Researcher: The target is a viral histone-like protein from Bacteroidales: MSLMYHLVQRPDKSEGAAEDAKLYYGQVRVRQQITFDQLCETIADRSTASKGDVQVVLDGLIHVLNQQLQNGNSVQMGDFGSFRMSCGSRGVINKEDFDTSLFKKGKIIFTPGAKLKNMAAQPKFERIEVVKEADDGTV

The starting design is a 68-residue minibinder: SRKELKELLKEALKWFRKFVDENMDLFQEYVAKKYKGGKGYSPEIVEKAIDELFKGFEKFIEIEFEDQ

A model of the two together, with the target as the first chain:
Amino acid sequence: MSLMYHLVQRPDKSEGAAEDAKLYYGQVRVRQQITFDQLCETIADRSTASKGDVQVVLDGLIHVLNQQLQNGNSVQMGDFGSFRMSCGSRGVINKEDFDTSLFKKGKIIFTPGAKLKNMAAQPKFERIEVVKEADDGTV
Amino acid sequence: SRKELKELLKEALKWFRKFVDENMDLFQEYVAKKYKGGKGYSPEIVEKAIDELFKGFEKFIEIEFEDQ
């Protein structure tokens, strides 16, 4: 189990560096996207649940999570982490001028728990070469 | 470690199952409304599907972290 990365070159802007000096940096790449349909199919293949039943339950879970977050509740998942809704607004000078149209686009914030953070702190790495393309940059 | 990841995923499943159980009424209302054309989703069938899903996740975790 490893993170894929490739090297990129960027100018060395540190003090004392030569004018044309460059440094290599690692850039992590996504190995592949697992689609929702693929996830449901994998779970169904390894259980007595049908693919359709897996989809219904996962869709219901996502919906209920969203309803709780939209109601302003945090959702606590212990050592896994927590979810909350966050939404900022633009400011007004006078209270009477405040309106909910001043709220910015809302965000769902996931905060990893301690165990998940610790796992993410020491990944293993695998180097790849990225083919330079004119299209969407699929690896 | 791989053993720590397994234990984390099992703990996450317990919390997600608890979350579903605590919100069963909302879950049932949504599923009935969205999947109304499929008359096979009675409250009993939905509860059974939830149970089978979480059992499936447990088996998936055990298989993926089995050392055979």
């Amino acid at each position: 189990m490893s993170l894929m990365y490739h090297l990129v070159q960027r100018p060395d802007k540190s003090e004392g560096a030569a004018e044309d000096a460059k440094l290599y940096y690692g850039q992590v790449r996504v190995r592949q996207q697992i689609t929702f349909d693929q996830l449901c199919e994998t779970i169904a293949d390894r259980s007595t649940a049908s693919k359709g039943d897996v989809q219904v339950v996962l869709d219901g879970l996502i919906h209920v999570l969203n309803q709780q977050l939209q109601n302003g509740n945090s959702v606590q998942m212990g050592d896994f982490g927590s979810f909350r809704m966050s939404c900022g607004s633009r400011g007004v000078i006078n209270k009477e001028d405040f309106d909910t149209s001043l709220f910015k686009k809302g965000k769902i914030i996931f905060t990893p728990g301690a165990k998940l953070k610790n796992m993410a702190a020491q990944p293993k790495f695998e180097r790849i070469e990225v083919v330079k393309e004119a299209d969407d940059g699929t690896v | 470690s791989r053993k720590e990841l397994k234990e984390l995923l099992k703990e996450a499943l317990k919390w997600f199952r608890k979350f579903v159980d605590e919100n069963m009424d909302l879950f049932q209302e949504y599923v009935a409304k969205k999947y109304k054309g499929g008359k096979g989703y009675s409250p009993e069938i939905v509860e059974k599907a939830i149970d089978e899903l979480f059992k499936g996740f447990e088996k998936f975790i055990e298989i993926e972290f089995e050392d055979q």

How does it sit?

Modeller: The binder's first helix runs along a largely hydrophobic surface that includes the target's V57, L61, V64, M77 and F80. A loop reaches the target's D53 and D59, and the second helix lies against its I43, R46 and V54. These structures and binding effects are all computed, not measured.

Researcher: The first step mutates the binder from L to K at position 8. The leucine rests against the target's D79, K115, L116 and M119.

Modeller: That is predicted to weaken binding, and no reliable pose emerges. A positive charge probably sits badly among hydrophobic side chains and beside the target's K115.

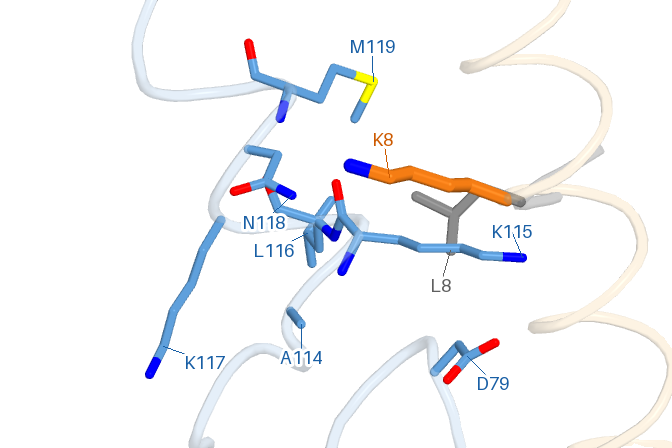
L to K at position 8 near target D79, K115, L116 and M119, overlaid on the parent's pose, with the old side chain gray, the new one orange and target residues blue. Dashes in these pictures mark polar contacts in a single prediction; the text follows the consensus of the predictions, so the two can differ.

Researcher: What about F to Y at position 19, where the ring contacts target L61, V64, L65, Q68, V75 and M77?

Modeller: The mutation is predicted to impair binding, leaving the pose uncertain. This mostly nonpolar pocket may have neither room nor a partner for a hydroxyl.

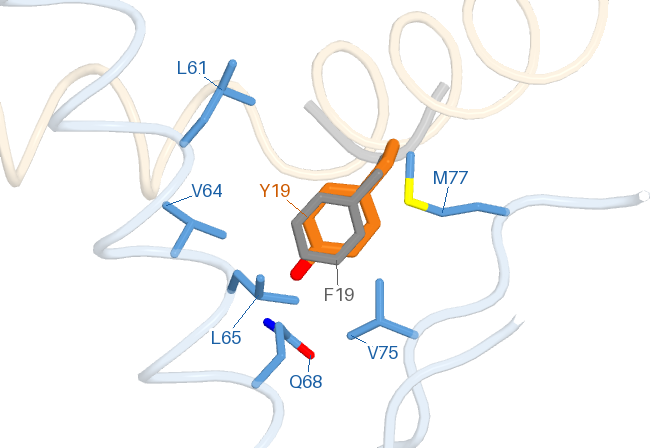
F to Y at position 19, with target L61, V64, L65 and M77.

Researcher: Next come L to Y at position 8, A to S at position 49 and E to Y at position 52. L8 lies in the patch just described, A49 touches target D53, and E52 hydrogen-bonds to target T48.

Modeller: Predicted binding is about the same, so the parent sequence stays. Y8 keeps the leucine's contacts and hydrogen-bonds to the backbone of target F80. S49 still meets target D53, while Y52 trades its hydrogen bond for packing against target A49. Gains and losses may cancel.

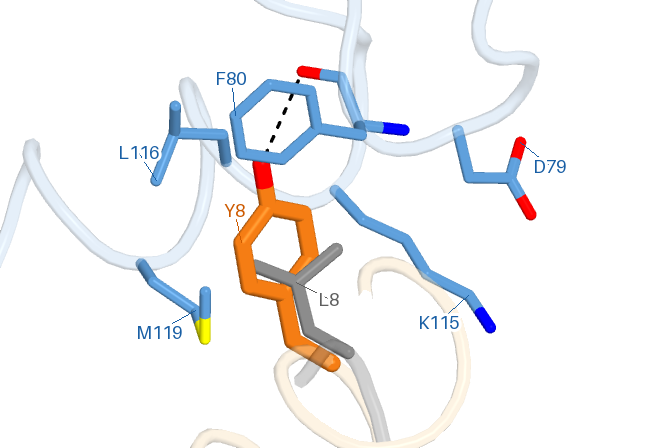
L to Y at position 8, with target D79, F80 and L116.

Researcher: And E to Q at position 52 alone, changing that partner of target T48?

Modeller: This is predicted to leave binding essentially unchanged. Q52 only grazes target T48 and A49, suggesting the hydrogen bond contributes little.

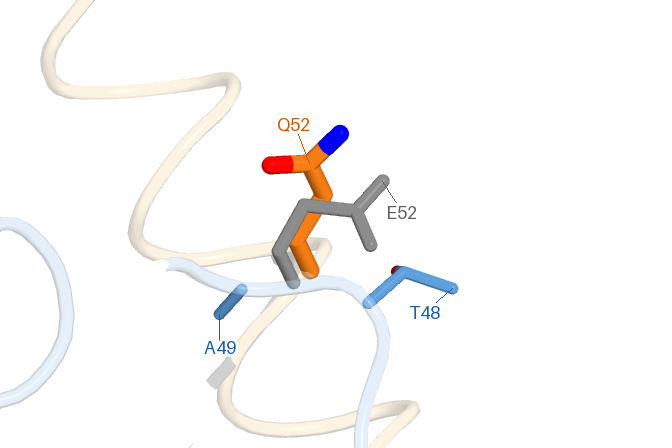
E to Q at position 52, with target T48 and A49.

Researcher: Take F to Y at position 27. That ring lies over target V57, G60, L61 and V64.

Modeller: It is predicted to weaken binding, with no dependable placement. Burying a polar group against this nonpolar helix face is the likely cost.

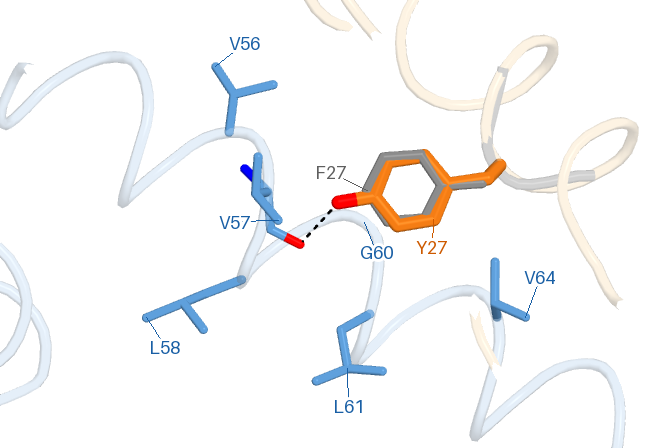
F to Y at position 27, with target V57, G60, L61 and V64.

Researcher: How about L to R at position 8, beside target D79, K115, L116 and M119?

Modeller: Arginine is predicted to impair binding, and the pose is unresolved. Both positive residues fare badly where tyrosine was tolerated in combination, so charge seems a likelier problem than size.

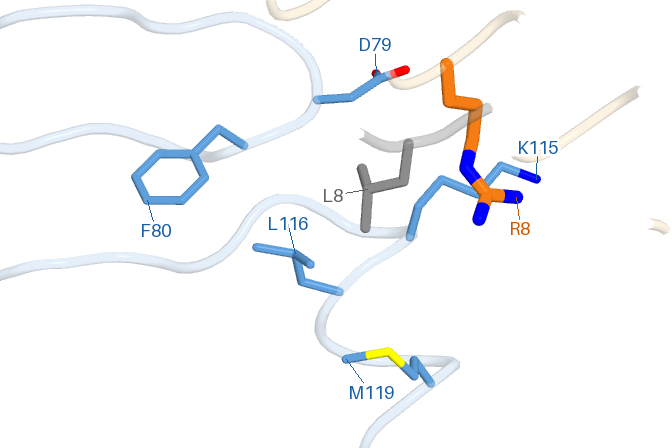
L to R at position 8, with target D79, K115, L116 and M119.

Researcher: Now F to L at position 16, which contacts target L61, M77 and F80.

Modeller: Little change in binding is predicted, and F16 stays. Leucine retains only target L61, so the ring's extra reach appears dispensable.

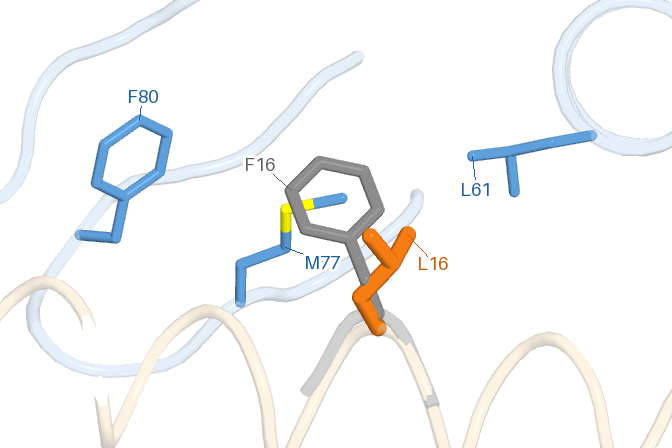
F to L at position 16, with target L61, M77 and F80.

Researcher: This step combines Y to N at position 30, Y to N at position 35 and Y to V at position 41. Y30 covers target G60 and H63, and the other two touch target V56. Y30 and Y35 hydrogen-bond to target D59, and Y41 to target D53.

Modeller: Together they are predicted to weaken binding, and no convincing complex forms. The shorter side chains probably cannot supply the same packing and hydrogen bonds, though the blame cannot be divided.

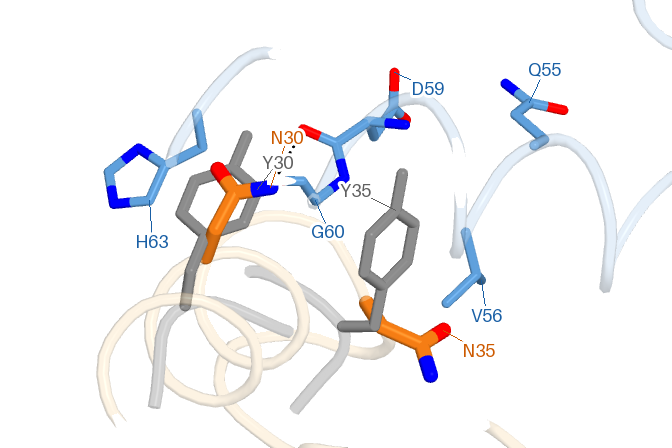
Y to N at positions 30 and 35, with target V56, D59 and H63.

Researcher: Consider N to Y at position 23, V to Y at position 31 and G to N at position 56. N23 touches target V64 and hydrogen-bonds to target Q68, V31 meets target V56, and G56 skims target R46 and S47.

Modeller: The set is predicted to impair binding, without a trustworthy pose. All three add bulk, so crowding is plausible, as is loss of the hydrogen bond.

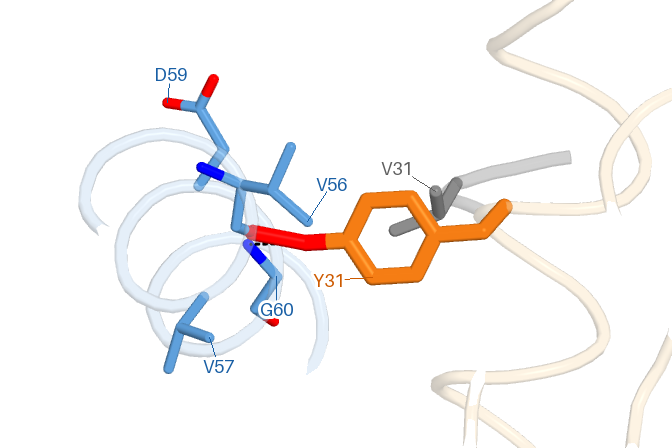
V to Y at position 31, with target V56, V57, D59 and G60.

Researcher: What of Y to A at position 30 by itself, at the contact with target D59, G60 and H63?

Modeller: It is predicted to weaken binding, and the placement becomes doubtful. Alanine offers neither ring nor hydroxyl, so one or both probably help anchor the binder.

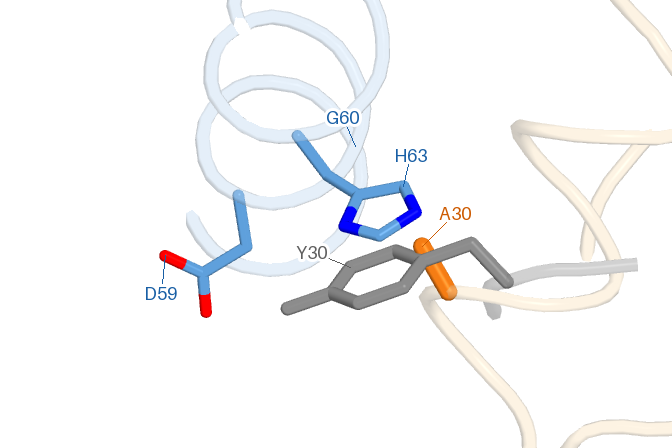
Y to A at position 30, with target D59, G60 and H63.

Researcher: Then F to L at position 19, in the pocket lined by target L61, V64, L65, Q68, V75 and M77?

Modeller: This is predicted to improve binding and becomes the parent sequence. L19 touches target V64, L65 and V75, while the binder's V20 now reaches target L61. A smaller nonpolar residue may let the helix settle better, which also fits the tyrosine result.

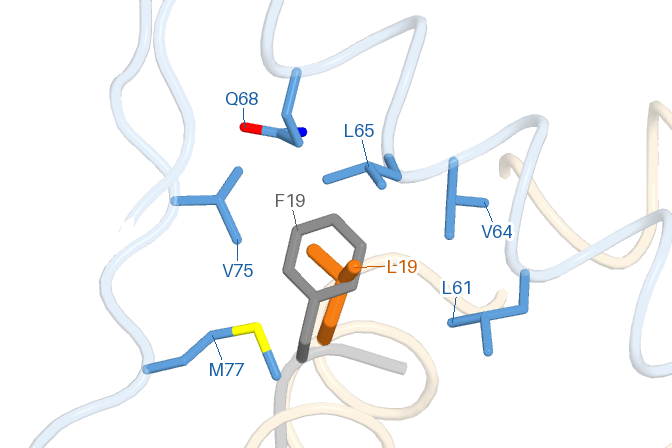
F to L at position 19, with target L61, V64, L65 and V75.

Researcher: Next are N to Q at position 23, F to R at position 27 and V to E at position 31. N23 meets target V64 and Q68, F27 covers target V57, G60 and V64, and V31 touches target V56.

Modeller: The combination is predicted to impair binding severely, with no credible pose. Two new charges facing hydrophobic surface are a likely cause, but no mutation is isolated.

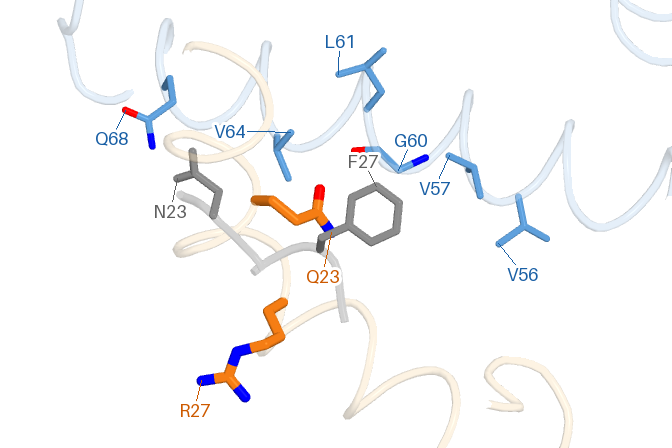
F to R at position 27 and N to Q at position 23, overlaid on the parent's pose, with target V57, V64 and Q68.

Researcher: And A to L at position 12, which sits against target F80?

Modeller: Leucine is predicted to weaken binding, although it keeps target F80 and adds target M77. The contacts don't explain this; perhaps the space suits only a small residue.

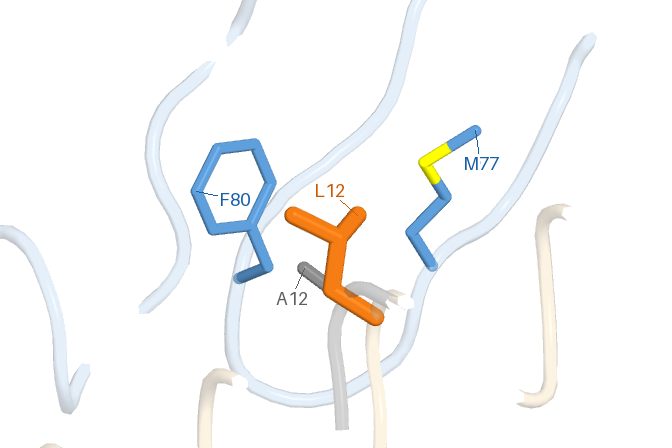
A to L at position 12, with target M77 and F80.

Researcher: Take L to I at position 5, W to Q at position 15 and Y to R at position 35. L5 touches target M1 and M119, W15 lies on target Q76 and M77, and Y35 meets target V56 and D59.

Modeller: These are predicted to weaken binding sharply, leaving no settled pose. Losing two aromatic surfaces at once could account for it.

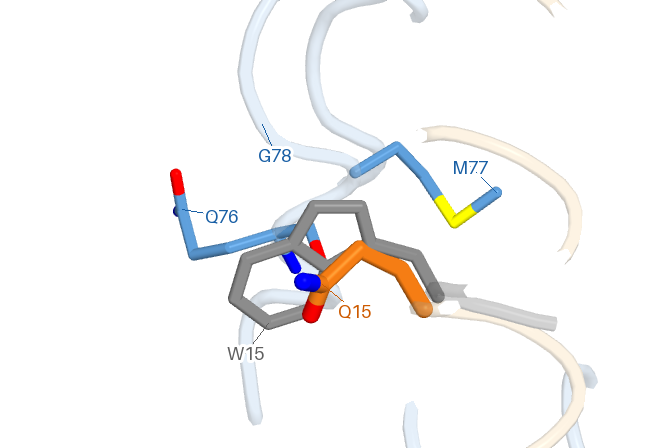
W to Q at position 15, with target Q76, M77 and G78.

Researcher: What does F to L at position 16 do in this parent sequence, where the ring touches target L61 and M77?

Modeller: Again, predicted binding hardly moves, and F16 stays. Leucine keeps both contacts, so either hydrophobic residue seems adequate.

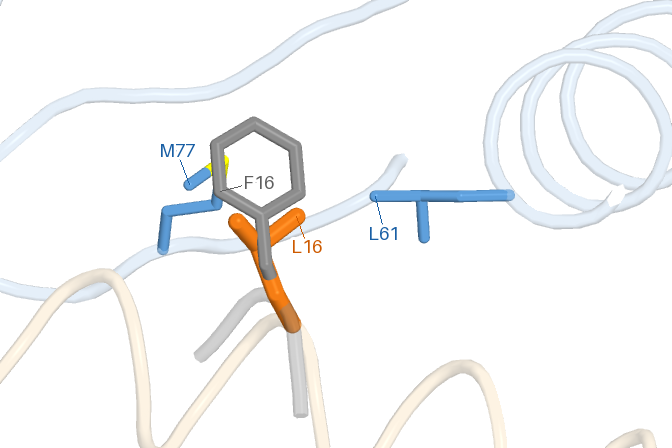
F to L at position 16, with target L61 and M77.

Researcher: Now L to V at position 53, which contacts target I43, V54 and V57.

Modeller: That is predicted to strengthen binding greatly and is carried forward. Valine keeps target V54 and V57, and exchanges target I43 for D53. The binder's F60 picks up target I43, its E64 forms a salt bridge with target R46, and its E11 no longer sits close to the like-charged target D79. The shorter side chain may let the second helix seat more snugly.

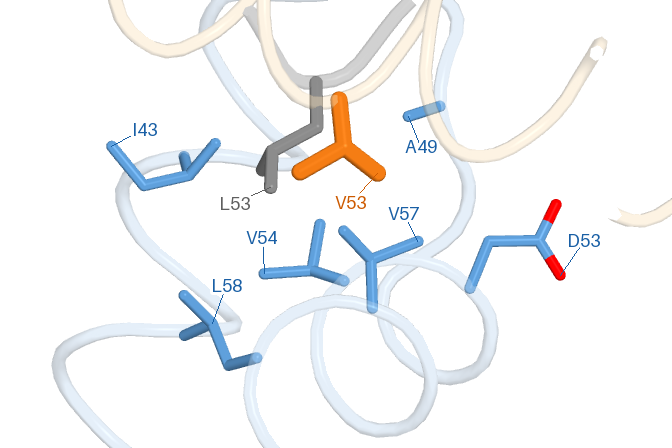
L to V at position 53, with target I43, D53, V54 and V57.

Researcher: How about K to R at position 59, which just brushes target R46?

Modeller: It is predicted to make little difference to binding, so K59 stays. Arginine is equally peripheral. Elsewhere, the binder's L26 loses target V64 and Q67, while its E11 gains a backbone hydrogen bond to target D79 but approaches that residue's negative charge.

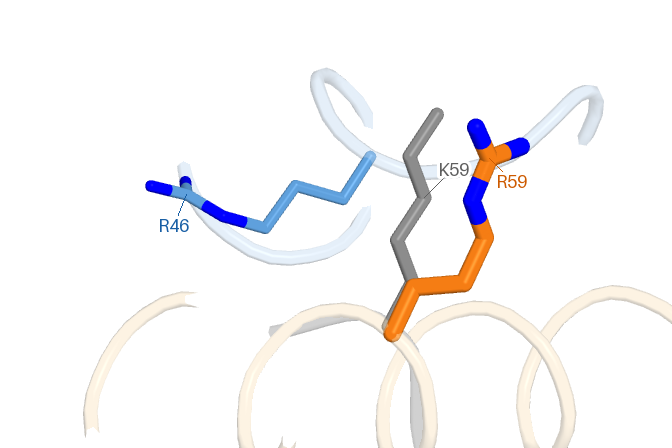
K to R at position 59, with target R46.

Researcher: Consider W to Y at position 15, N to I at position 23 and E to W at position 64. W15 covers target Q76, M77 and G78, N23 hydrogen-bonds to target Q68, and E64 pairs with target R46.

Modeller: This step is predicted to impair binding heavily, and the pose is unreliable. It shrinks a ring and removes two polar partners, any of which might matter.

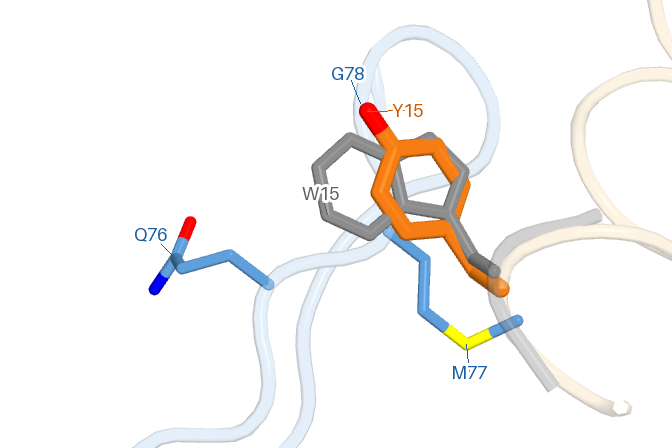
W to Y at position 15, overlaid on the parent's pose, with target Q76, M77 and G78.

Researcher: And K to R at position 14, F to I at position 57 and D to N at position 67? F57 touches target I43 and L58; the others have no lasting target contact.

Modeller: The trio is predicted to improve binding and is kept. I57 retains target I43, while R14 and N67 still make no steady contact. The binder's E64 loses its salt bridge, F60 leaves target I43, Y35 packs less against target D59, and E11 nears target D79 again. These contacts don't explain the gain, and no single mutation can be credited.

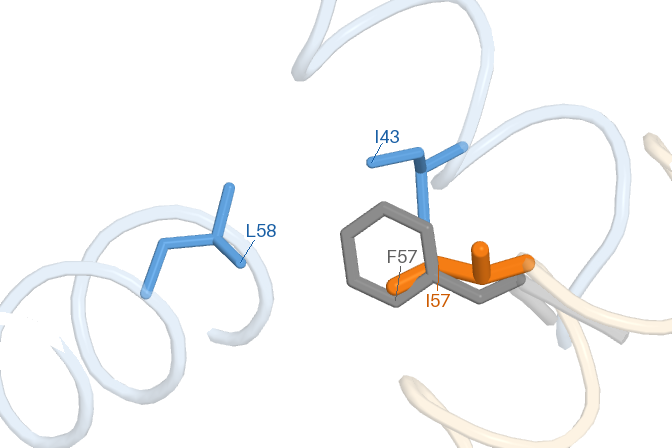
F to I at position 57, with target I43 and L58.

Researcher: Which design is best overall?

Modeller: That one, with L19, V53, R14, I57 and N67. Its interface is confidently modelled, and it is predicted to bind far more strongly than the start: SRKELKELLKEALRWFRKLVDENMDLFQEYVAKKYKGGKGYSPEIVEKAIDEVFKGIEKFIEIEFENQ

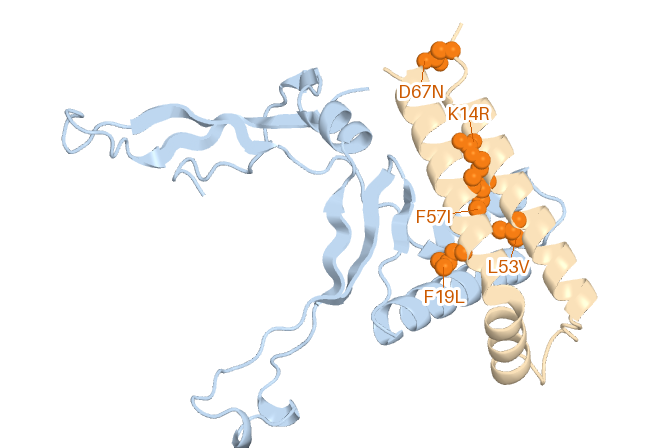
The final complex, with the target pale blue, the binder pale orange and side chains that differ from the start as orange spheres.

Researcher: What does this target want from a binder?

Modeller: The predictions favor a well-fitted hydrophobic face. On the binder, that means an uncharged residue such as leucine at 8, alanine at 12, phenylalanine or leucine at 16, and phenylalanine at 27. Smaller aliphatic residues do best at 19 and 53: leucine against target V64 and L65, and valine against target V54 and V57.

They also favor tyrosine at binder position 30, facing target D59. The binder's W15, N23, V31, Y35 and Y41 look worth keeping, though they changed only in groups. Its positions 52 and 59 seem more forgiving.

The mutations predicted to be best avoided put positive charge at 8, a hydroxyl on the rings at 19 or 27, or extra bulk at 12. More contacts alone do not mean stronger predicted binding.